Design review: a minibinder against Endonuclease III

Target, Endonuclease III: MKKDVDIGNIYEILKKVVKSYKVPVVDLIKIKTQSHFNVLVATILSARTKDETTIKVCERLFSKVKDAEGLKRLSKKEIEKLIYPVGFYKTKAGYLKELPTVLKEEFDGKIPSDIDDLLKLPGVGRKTANLVRVVGFKKPAMAIDVHCQRIFNRLGYIKTKTPLETEMVLRRKLPKKYWERINYLFVAFGQNICRPVSPWCSKCPIINYCNQVGVEKKR

Starting binder: MDRELRRFERRALRLFFRWRRTGDDDYLDRFQNLVDDFFDEYGADDLVNEFAQDWDELESLELSREEYDREFERIFRRLLRRFRRRR

A model of the two together, with the target as the first chain:
């Protein structure tokens, strides 16, 4: 009783239902502001921080700071107060305090889009860099995380064990027209329905296309 | 000296594993604040930067609960060892 994993129909269904779900914080900042700077800062702040907290802090911070020049005018203490209570807010304030200088000295004041250049920025690891590229710059880099790996494997679309392996297989198998938004849709879907533990299969809008591979306990 | 660091370590790990057991993000927040405050007091923010990057990498992996906890303890103790070497 093997179901056809029709990725096209799955994509269109999720596009519609995700509108009623909570939007991941970095995607929300991109939508609201259309600012590479705001996406970069929001991504740094979002690390190990609840989306609800990140949203509130970003609204406060971006009401006061519009660009790297605005950050440069603030002391580390002032930045700490603005971003409290994001996780590691004192350390992240240090990142934000250094950011204008690094951007000016290394990148002519512009936010780079290349992965190796992004990694030179304070507070930016590979996960953060890939997210900034996908969300902020809309590059064809597919940001694959554990939500995509879990959901694509559960569907039976792929059979992989790591995010890197998942990315490599999806680059071959997934049509490029889905690359830009697939992570966003699957993160939202994975946070709300196809959860890591005990997914809500009874409420799943794409159950008719899903082979439920590896799903042992469900709701 | 070593006494202060051991007390910090016990408090930090207690908060972290309470978060792991309960899923209550208050404990995660308290852990992060404790680490931030401790290393800021000693001017060692760069060590926290490395630890935070190691933790982000760990979060990108699909690990069992036991593997995750073991790897976290490894990177946390690495942070403590680097701090000791500076003193």
């Amino acid at each position: 009783m093997k179901k056809d994993v029709d990725i096209g129909n799955i994509y269109e269904i999720l596009k519609k239902v995700v509108k009623s779900y909570k939007v991941p914080v970095v995607d929300l900042i991109k939508i609201k502001t259309q600012s590479h700077f705001n996406v970069l800062v929001a991504t740094i702040l979002s690390a190990r921080t609840k989306d609800e907290t990140t949203i509130k802090v970003c609204e406060r911070l971006f009401s006061k700071v519009k660009d790297a020049e605005g950050l440069k005018r603030l002391s580390k203490k002032e930045i700490e107060k603005l971003i409290y209570p994001v996780g590691f807010y004192k350390t992240k304030a240090g990142y934000l305090k250094e950011l204008p200088t690094v951007l000016k000295e290394e990148f002519d004041g512009k936010i780079p889009s290349d992965i190796d250049d992004l990694l030179k920025l304070p507070g930016v690891g590979r996960k953060t860099a890939n997210l900034v590229r996908v969300v902020g710059f809309k590059k064809p880099a597919m940001a694959i995380d554990v939500h995509c790996q879990r959901i694509f494997n559960r569907l039976g679309y792929i059979k992989t064990k790591t995010p890197l392996e998942t990315e490599m297989v999806l680059r071959r198998k997934l049509p490029k027209k889905y690359w830009e938004r697939i992570n966003y849709l699957f993160v939202a879907f994975g946070q709300n329905i196809c959860r890591p533990v005990s997914p809500w299969c009874s409420k799943c809008p794409i159950i008719n296309y899903c082979n439920q591979v590896g799903v042992e306990k469900k709701r | 000296m070593d006494r202060e660091l051991r007390r910090f370590e016990r408090r930090a790990l207690r908060l972290f594993f309470r978060w792991r057991r309960t899923g209550d993000d208050d404990y995660l927040d308290r852990f992060q604040n404790l680490v931030d405050d401790f290393f800021d007091e000693y001017g060692a923010d760069d060590l926290v930067n490395e630890f935070a990057q190691d933790w982000d990498e760990l979060e990108s992996l699909e690990l069992s609960r036991e593997e995750y906890d073991r790897e976290f303890e490894r990177i946390f103790r690495r942070l403590l060892r680097r701090f000791r070497r500076r003193r």

All structures and effects on binding described here are computed, and none has been tested by experiment.

1. The replacement D45Q, in the binder's third helix, is favored by the calculation. D45 forms a salt bridge with target K76, whereas Q45 hydrogen-bonds to target T91. Binder A52 also comes to rest against target F88. The longer, neutral amide probably suits the T91 hydroxyl well enough to outweigh the lost charge pair. This candidate becomes the parent, the design on which further replacements are made.

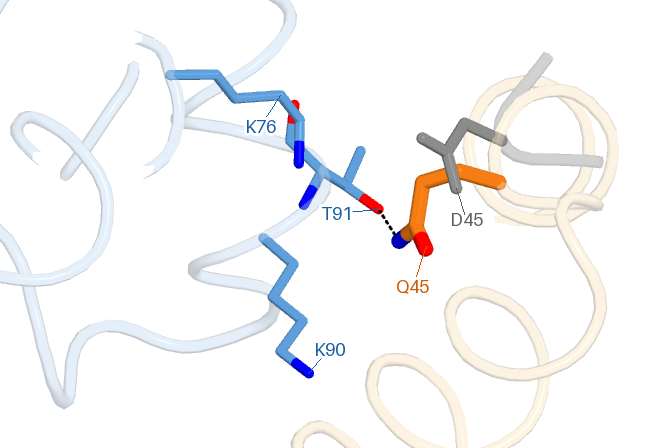
D45Q near target K76, K90 and T91, with the old side chain in gray, the new one in orange and target residues in blue. Each close-up shows one of several predicted models, with close polar atoms joined by dashes; the discussion ignores those that don't recur across predictions.

2. Q32H, in the second helix, is predicted to impair binding. The parent's Q32 hydrogen-bonds to target R48, including its backbone, and lies against target G87 and F88. With histidine, the model finds no reliable binding arrangement. A rigid imidazole ring may fit poorly so close to the target's loops, though that cannot be checked without a dependable structure. Q32 stays.

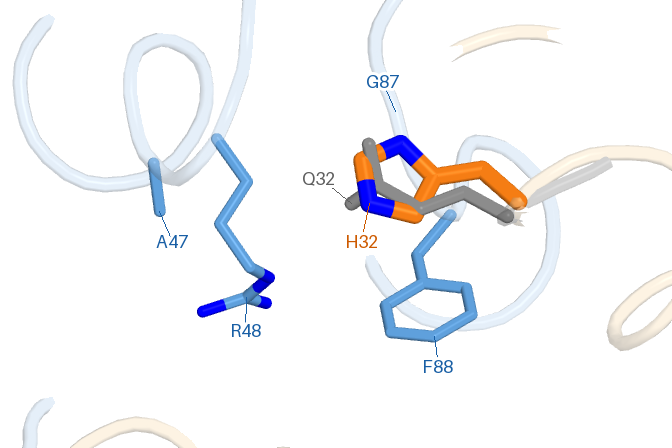
Q32H overlaid on the parent's pose, with target R48, G87 and F88.

3. D29E, Q32K and D36H together are strongly disfavored, and the binder's placement becomes uncertain. D29 only grazes target R48 and K50, but D36 is deeply engaged: it lies against target F88 and K90 and hydrogen-bonds to T91 and to the backbone of Y89, K90 and T91. Histidine removes that carboxylate, while K32 would bring positive charge near target R48. Either could explain the result, and the parent is kept.

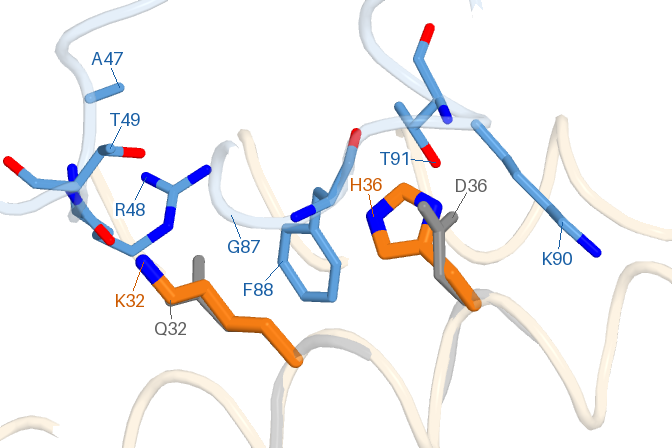
D36H and Q32K overlaid on the parent's pose, with target R48, F88, K90 and T91.

4. The calculation favors the combination of Q32L, A52I and E59R. L32 gives up the hydrogen bonds to target R48 but still packs against F88, as does the larger I52. R59 sits near target R48, a like-charge pairing where glutamate had no steady contact. Elsewhere, binder N49 gains a hydrogen bond to target Y95, S60 meets target P163, F51 slips away from F88, and D40 nears the like-charged target E80. Better hydrophobic cover of F88 is a plausible cause, but no replacement is isolated. All three carry forward.

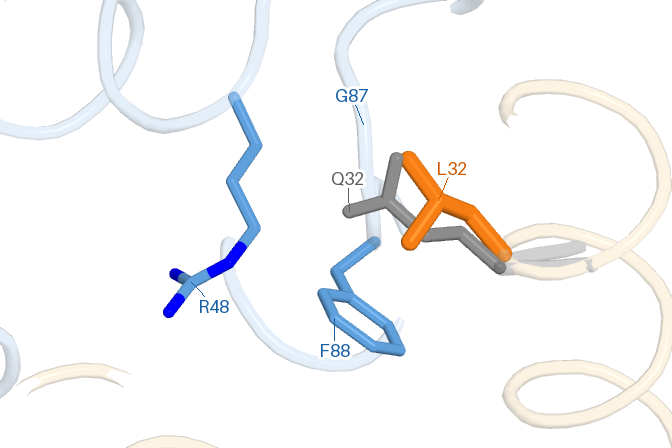
Q32L beside target R48, G87 and F88, with the earlier binder overlaid on the new pose.

5. Combining N33D, D40L, V48R and N49S is predicted to impair binding severely, with no trustworthy complex emerging. In the parent, N33 brushes target Y89, D40 forms a salt bridge with K90, V48 packs against F88, and N49 hydrogen-bonds to Y95. Losing the salt bridge or pushing a charged arginine against the F88 ring could be costly, but the four effects cannot be separated. None is adopted.

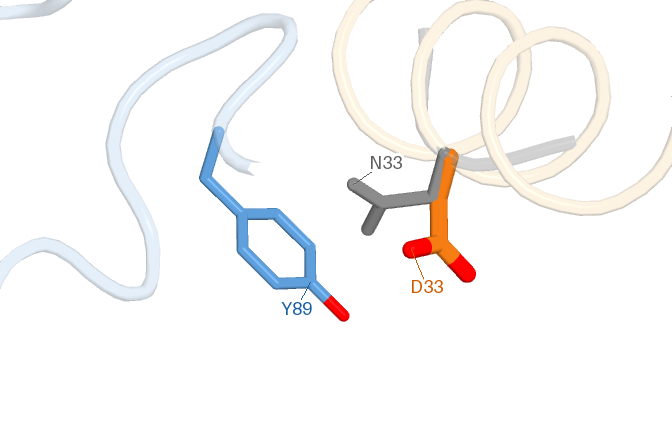
N33D overlaid on the parent's pose, with target Y89.

6. N33Q, D36N and S60G are heavily disfavored as a set, and the model cannot place the binder with confidence. Asparagine keeps the shape of D36 but lacks its charge, so it would be a weaker partner for the backbone NH groups of target Y89 to T91. Glycine also removes the side chain that touches target P163 and may loosen the third helix. The parent stands.

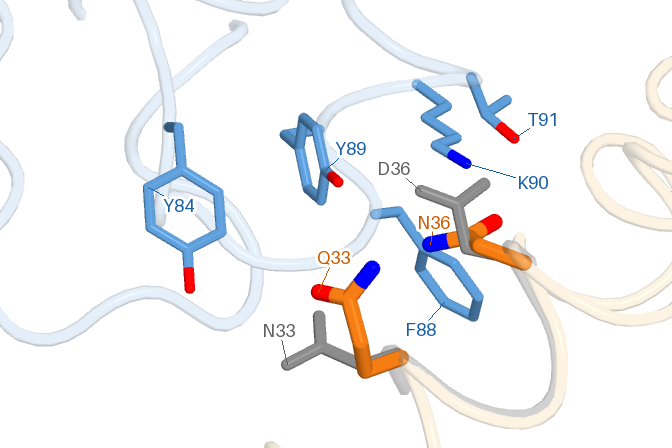
D36N and N33Q overlaid on the parent's pose, with target F88, Y89, K90 and T91.

7. With D25A, F51L, R59K and S60A, predicted binding is essentially unchanged. So are the contacts: binder positions 25 and 51 still only skim target K50 and F88, respectively, K59 keeps a positive charge near target R48, and A60 rests on P163 as serine does. These appear to be tolerant edge positions, at least for such modest changes. The parent is retained.

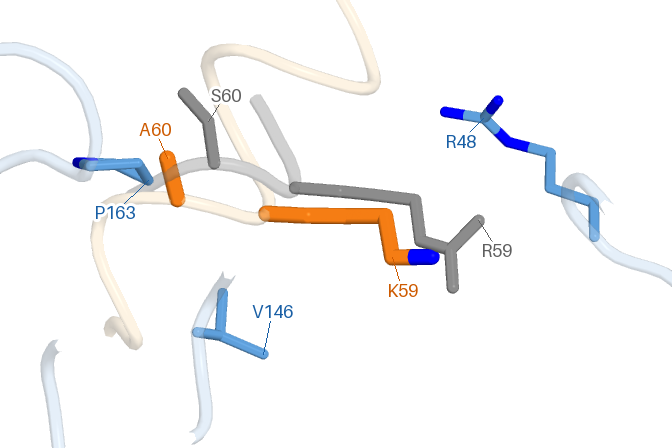
S60A and R59K with target R48, V146 and P163.

8. The pair V48L and N49Y is disfavored by the calculation. L48 keeps the contact with target F88 and adds T91. Y49 packs against target Y95 and reaches G123, but the hydrogen bond from N49 to Y95 disappears. The added packing may not repay that loss, or the larger side chains may crowd this part of the third helix. Neither is kept.

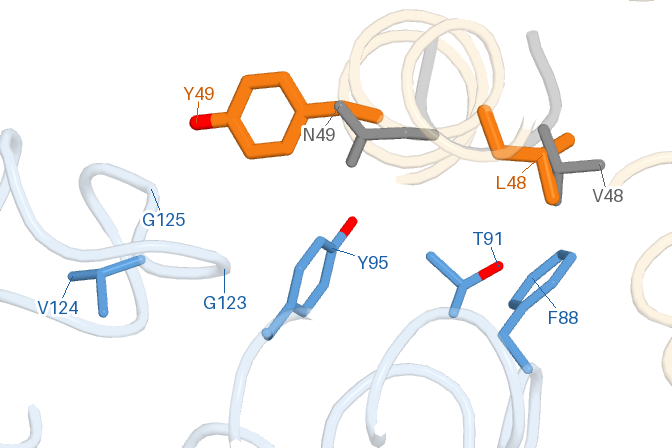
N49Y and V48L with target F88, T91, Y95 and G123.

9. D36E alone is predicted to impair binding sharply. The hydrogen bonds from D36 to target T91 and the Y89 to T91 backbone give way to a complex the model cannot settle. Glutamate preserves the charge and adds just one methylene, so reach appears critical. The short aspartate probably caps the exposed NH groups at the start of this target helix, at a distance glutamate cannot match. D36 remains.

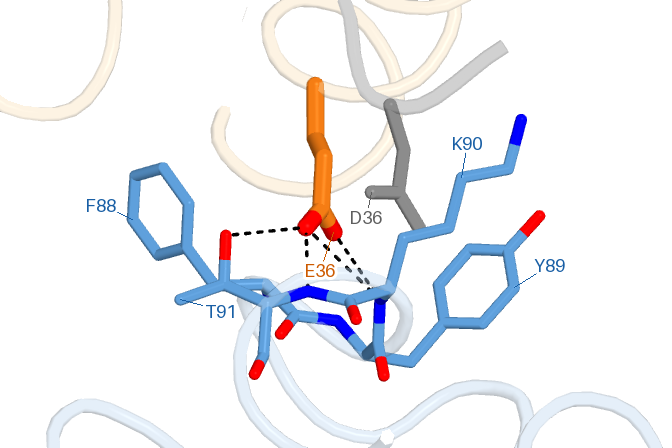
D36E with target F88, Y89, K90 and T91.

10. D40E, I52Y, R59W and S60I are jointly disfavored by a wide margin, and no dependable pose results. The parent's D40 sits between an attraction to target K90 and a repulsion from E80, a balance that a longer side chain could upset. Tyrosine adds bulk where I52 meets target F88, while W59 and I60 add hydrophobic groups near R48 and P163. Crowding is plausible but cannot be assigned to one position. The parent is unchanged.

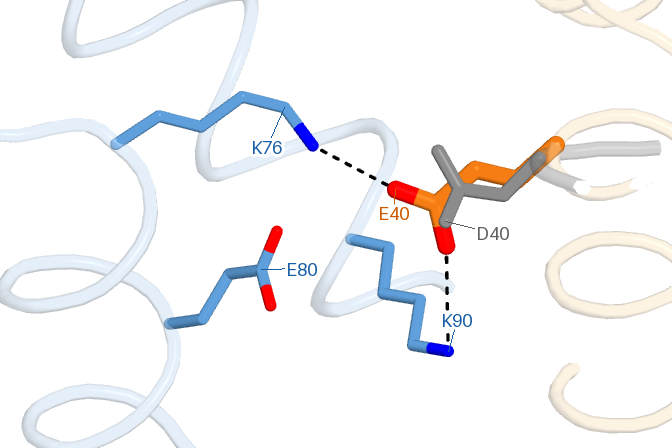
D40E with target K76, E80 and K90.

11. For D36E with I52M and S60R, the calculation predicts a large impairment. The binder again lacks a reliable placement, so nothing shows whether M52 could cover target F88 or R60 could fit beside P163. D36E has a similar effect alone in candidate 9 and is sufficient to explain this result. The set is discarded.

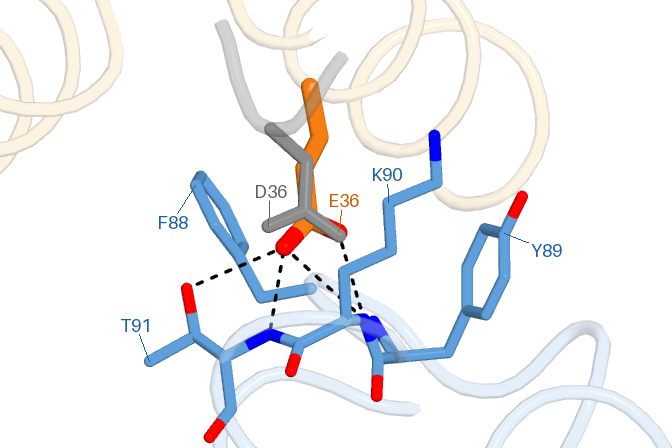
D36E beside target F88, Y89, K90 and T91.

12. D25Q and N49S are predicted to improve binding. Q25 packs against target K50, which the shorter aspartate hardly reaches. S49 preserves both the hydrogen bond and the packing with target Y95, using a smaller side chain. The gain may come from either change, and it suggests that N49S is not the main liability in candidate 5. Both enter the parent.

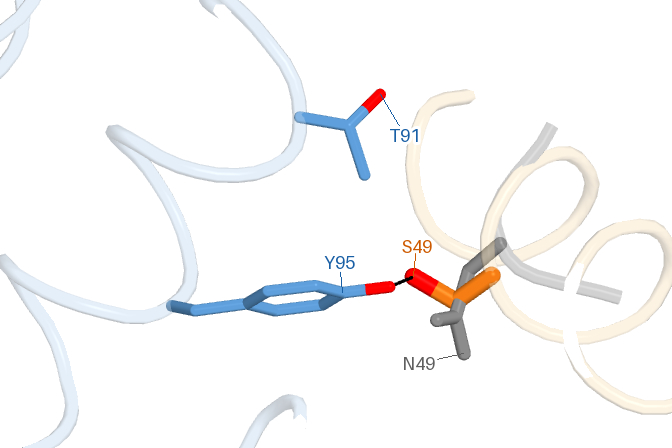
N49S with target T91 and Y95.

13. Together, D36R and D37N are strongly disfavored and leave the binding arrangement unresolved. Arginine puts a long, positive hydrogen-bond donor where D36 accepts bonds from the target backbone. Asparagine removes the charge behind D37's salt bridge to target K90. Both changes seem to work against a site that suits acidic partners, and both aspartates stay.

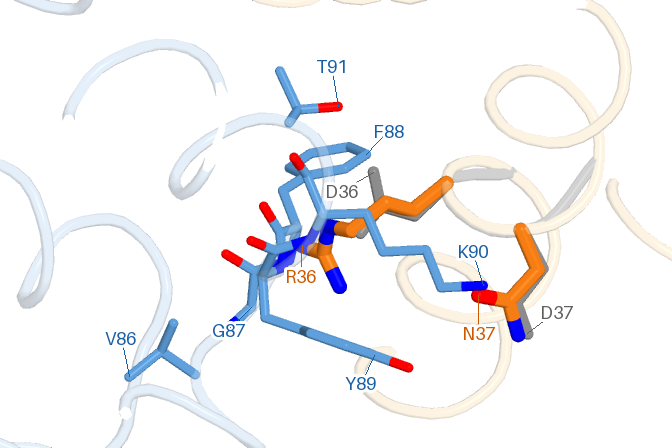
D36R and D37N overlaid on the parent's pose, with target F88, Y89, K90 and T91.

14. W55F with S60L is predicted to impair binding substantially. W55 packs against target R48 and F88, whereas the smaller F55 makes no steady contact. L60 spreads from target P163 onto D145 and V146, and binder N33 and D37 gain contacts around F88 and Y89. Meanwhile, binder L32, V48 and S49 lose their packing on target R48, T91 and Y95, respectively. The binder appears to shift, with new contacts failing to make up for the central ones lost. The parent holds.

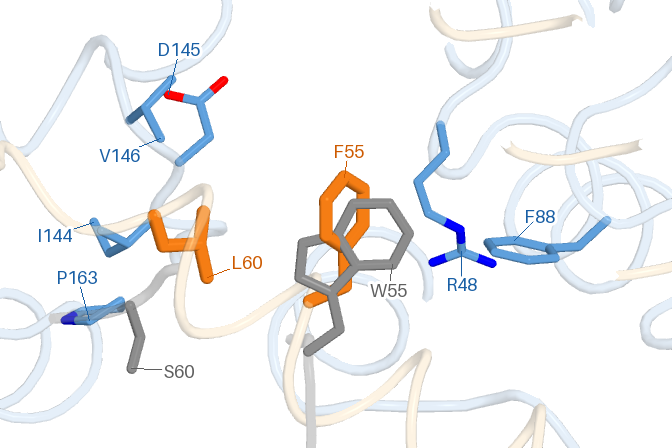
S60L and W55F with target R48, F88, D145, V146 and P163.

15. N33Q, D36N and E62D are markedly disfavored, with no credible docking. E62 lies in a binder loop and only brushes target Q149. The other two replacements are shared with candidate 6, which suggests that S60G is not needed for that outcome. Loss of the D36 charge is the likeliest cause, although N33Q accompanies it both times. Nothing carries forward.

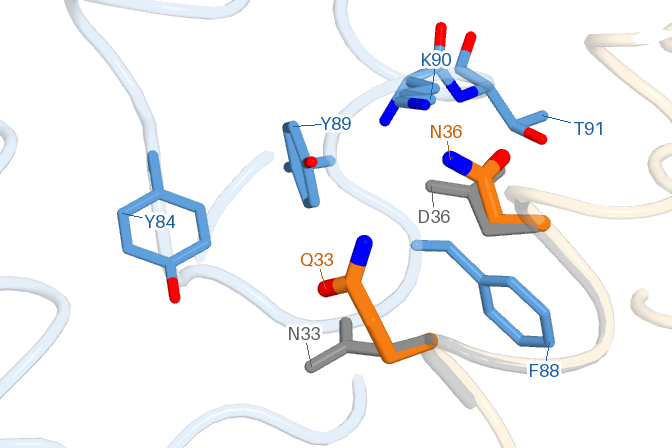
D36N and N33Q laid onto the parent's pose, with target F88, Y89, K90 and T91.

16. L32Q and N33H are favored by the calculation. The restored Q32 keeps leucine's packing on target R48 and F88, adds G87 and hydrogen-bonds to the R48 backbone. Where N33 scarcely meets target Y89, H33 packs against Y89 and P85 and hydrogen-bonds to the backbone of P85 and V86. Binder S60 loses touch with P163. Histidine's fit along this loop is an attractive explanation, though the replacements are tested only together. The pair joins the parent.

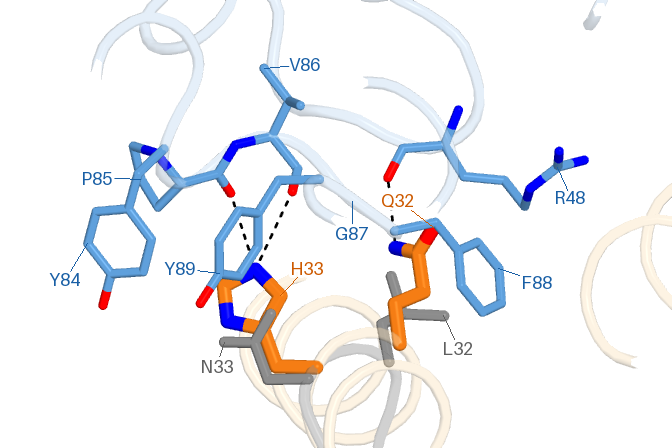
L32Q and N33H with target R48, P85, V86, G87, F88 and Y89.

17. Q32S, R59E, S60Q and E62G in combination are predicted to improve binding. S32 gives up the contacts with target R48, stays against G87 and F88, and hydrogen-bonds to the F88 backbone. Binder F31 now packs on F88 too. Restoring E59 swaps like-charge proximity to target R48 and K127 for a salt bridge with R48. Q60 only grazes target R126 and K127, and position 62 has no steady contact before or after. The charge reversal and the closer fit around F88 are the likely contributors. All four are adopted.

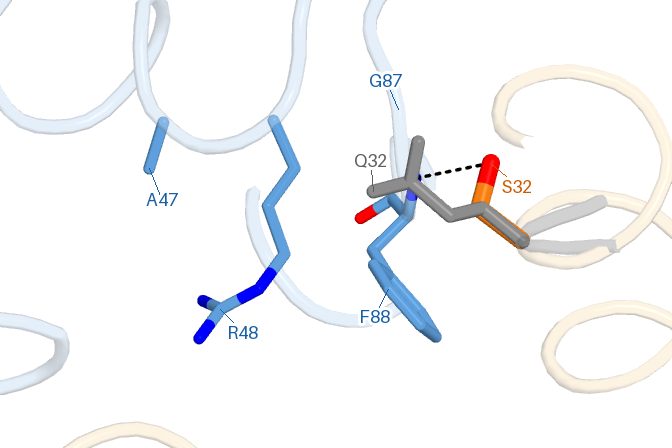
Q32S with target A47, R48, G87 and F88.

18. The set Q25W, L28Y, Q45S and W55Y is disfavored. W25 extends from target K50 onto R48 and T49, Y28 adds F88 to its R48 contact, and binder D40 gains a salt bridge with K76. However, S45 loses the hydrogen bond to target T91 and the packing on K90, Y55 loses F88, and binder D26 loses its salt bridge with K50. These losses apparently outweigh the added aromatic contacts, and the parent is kept.

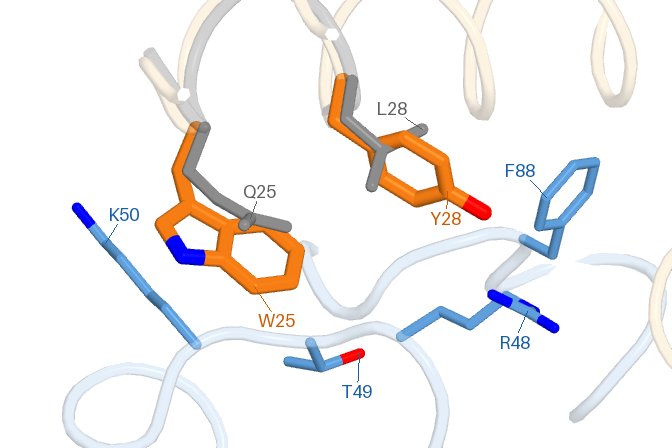
Q25W and L28Y with target R48, T49, K50 and F88, the earlier binder overlaid on the new pose.

Candidate 17 is the best design overall, with a confidently modeled interface and predicted binding far better than at the start. It carries D25Q, Q32S, N33H, D45Q, N49S, A52I, S60Q and E62G.

Final binder: MDRELRRFERRALRLFFRWRRTGDQDYLDRFSHLVDDFFDEYGAQDLVSEFIQDWDELEQLGLSREEYDREFERIFRRLLRRFRRRR

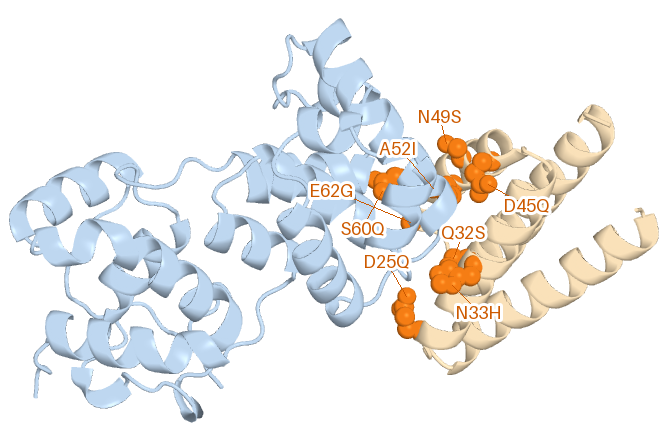
The final complex, with the target in pale blue, the binder in pale orange and side chains that differ from the start as orange spheres.

The predictions favor a binder that surrounds target F88 and satisfies the backbone next to it. Binder F31, V35, V48, I52 and W55 supply the hydrophobic cover, with W55 also lying against target R48. Position 36 calls for aspartate to meet target Y89 to T91: every candidate that changes it is strongly disfavored, including the one with glutamate alone. A small polar S32 and an H33 ring provide further backbone hydrogen bonds along target P85 to F88.

Around this core, the calculations favor neutral hydrogen-bonding side chains at binder 45 and 49, for target T91 and Y95. Acidic residues complement the basic rim: binder D26 pairs with K50, D37 with K90, D40 with K77 and K90, and D56 and E59 with R48. Binder positions 25, 51 and 60 appear to tolerate modest changes.

The predictions argue against altering D36 or placing histidine at 32. Less directly, since these changes occur only in combinations, they argue against shrinking W55, putting a charge at 48, or placing bulky aromatics at 49 and 52. Extra contacts at the edge are not favored when they come at the expense of packing on target F88 or the hydrogen bonds around it.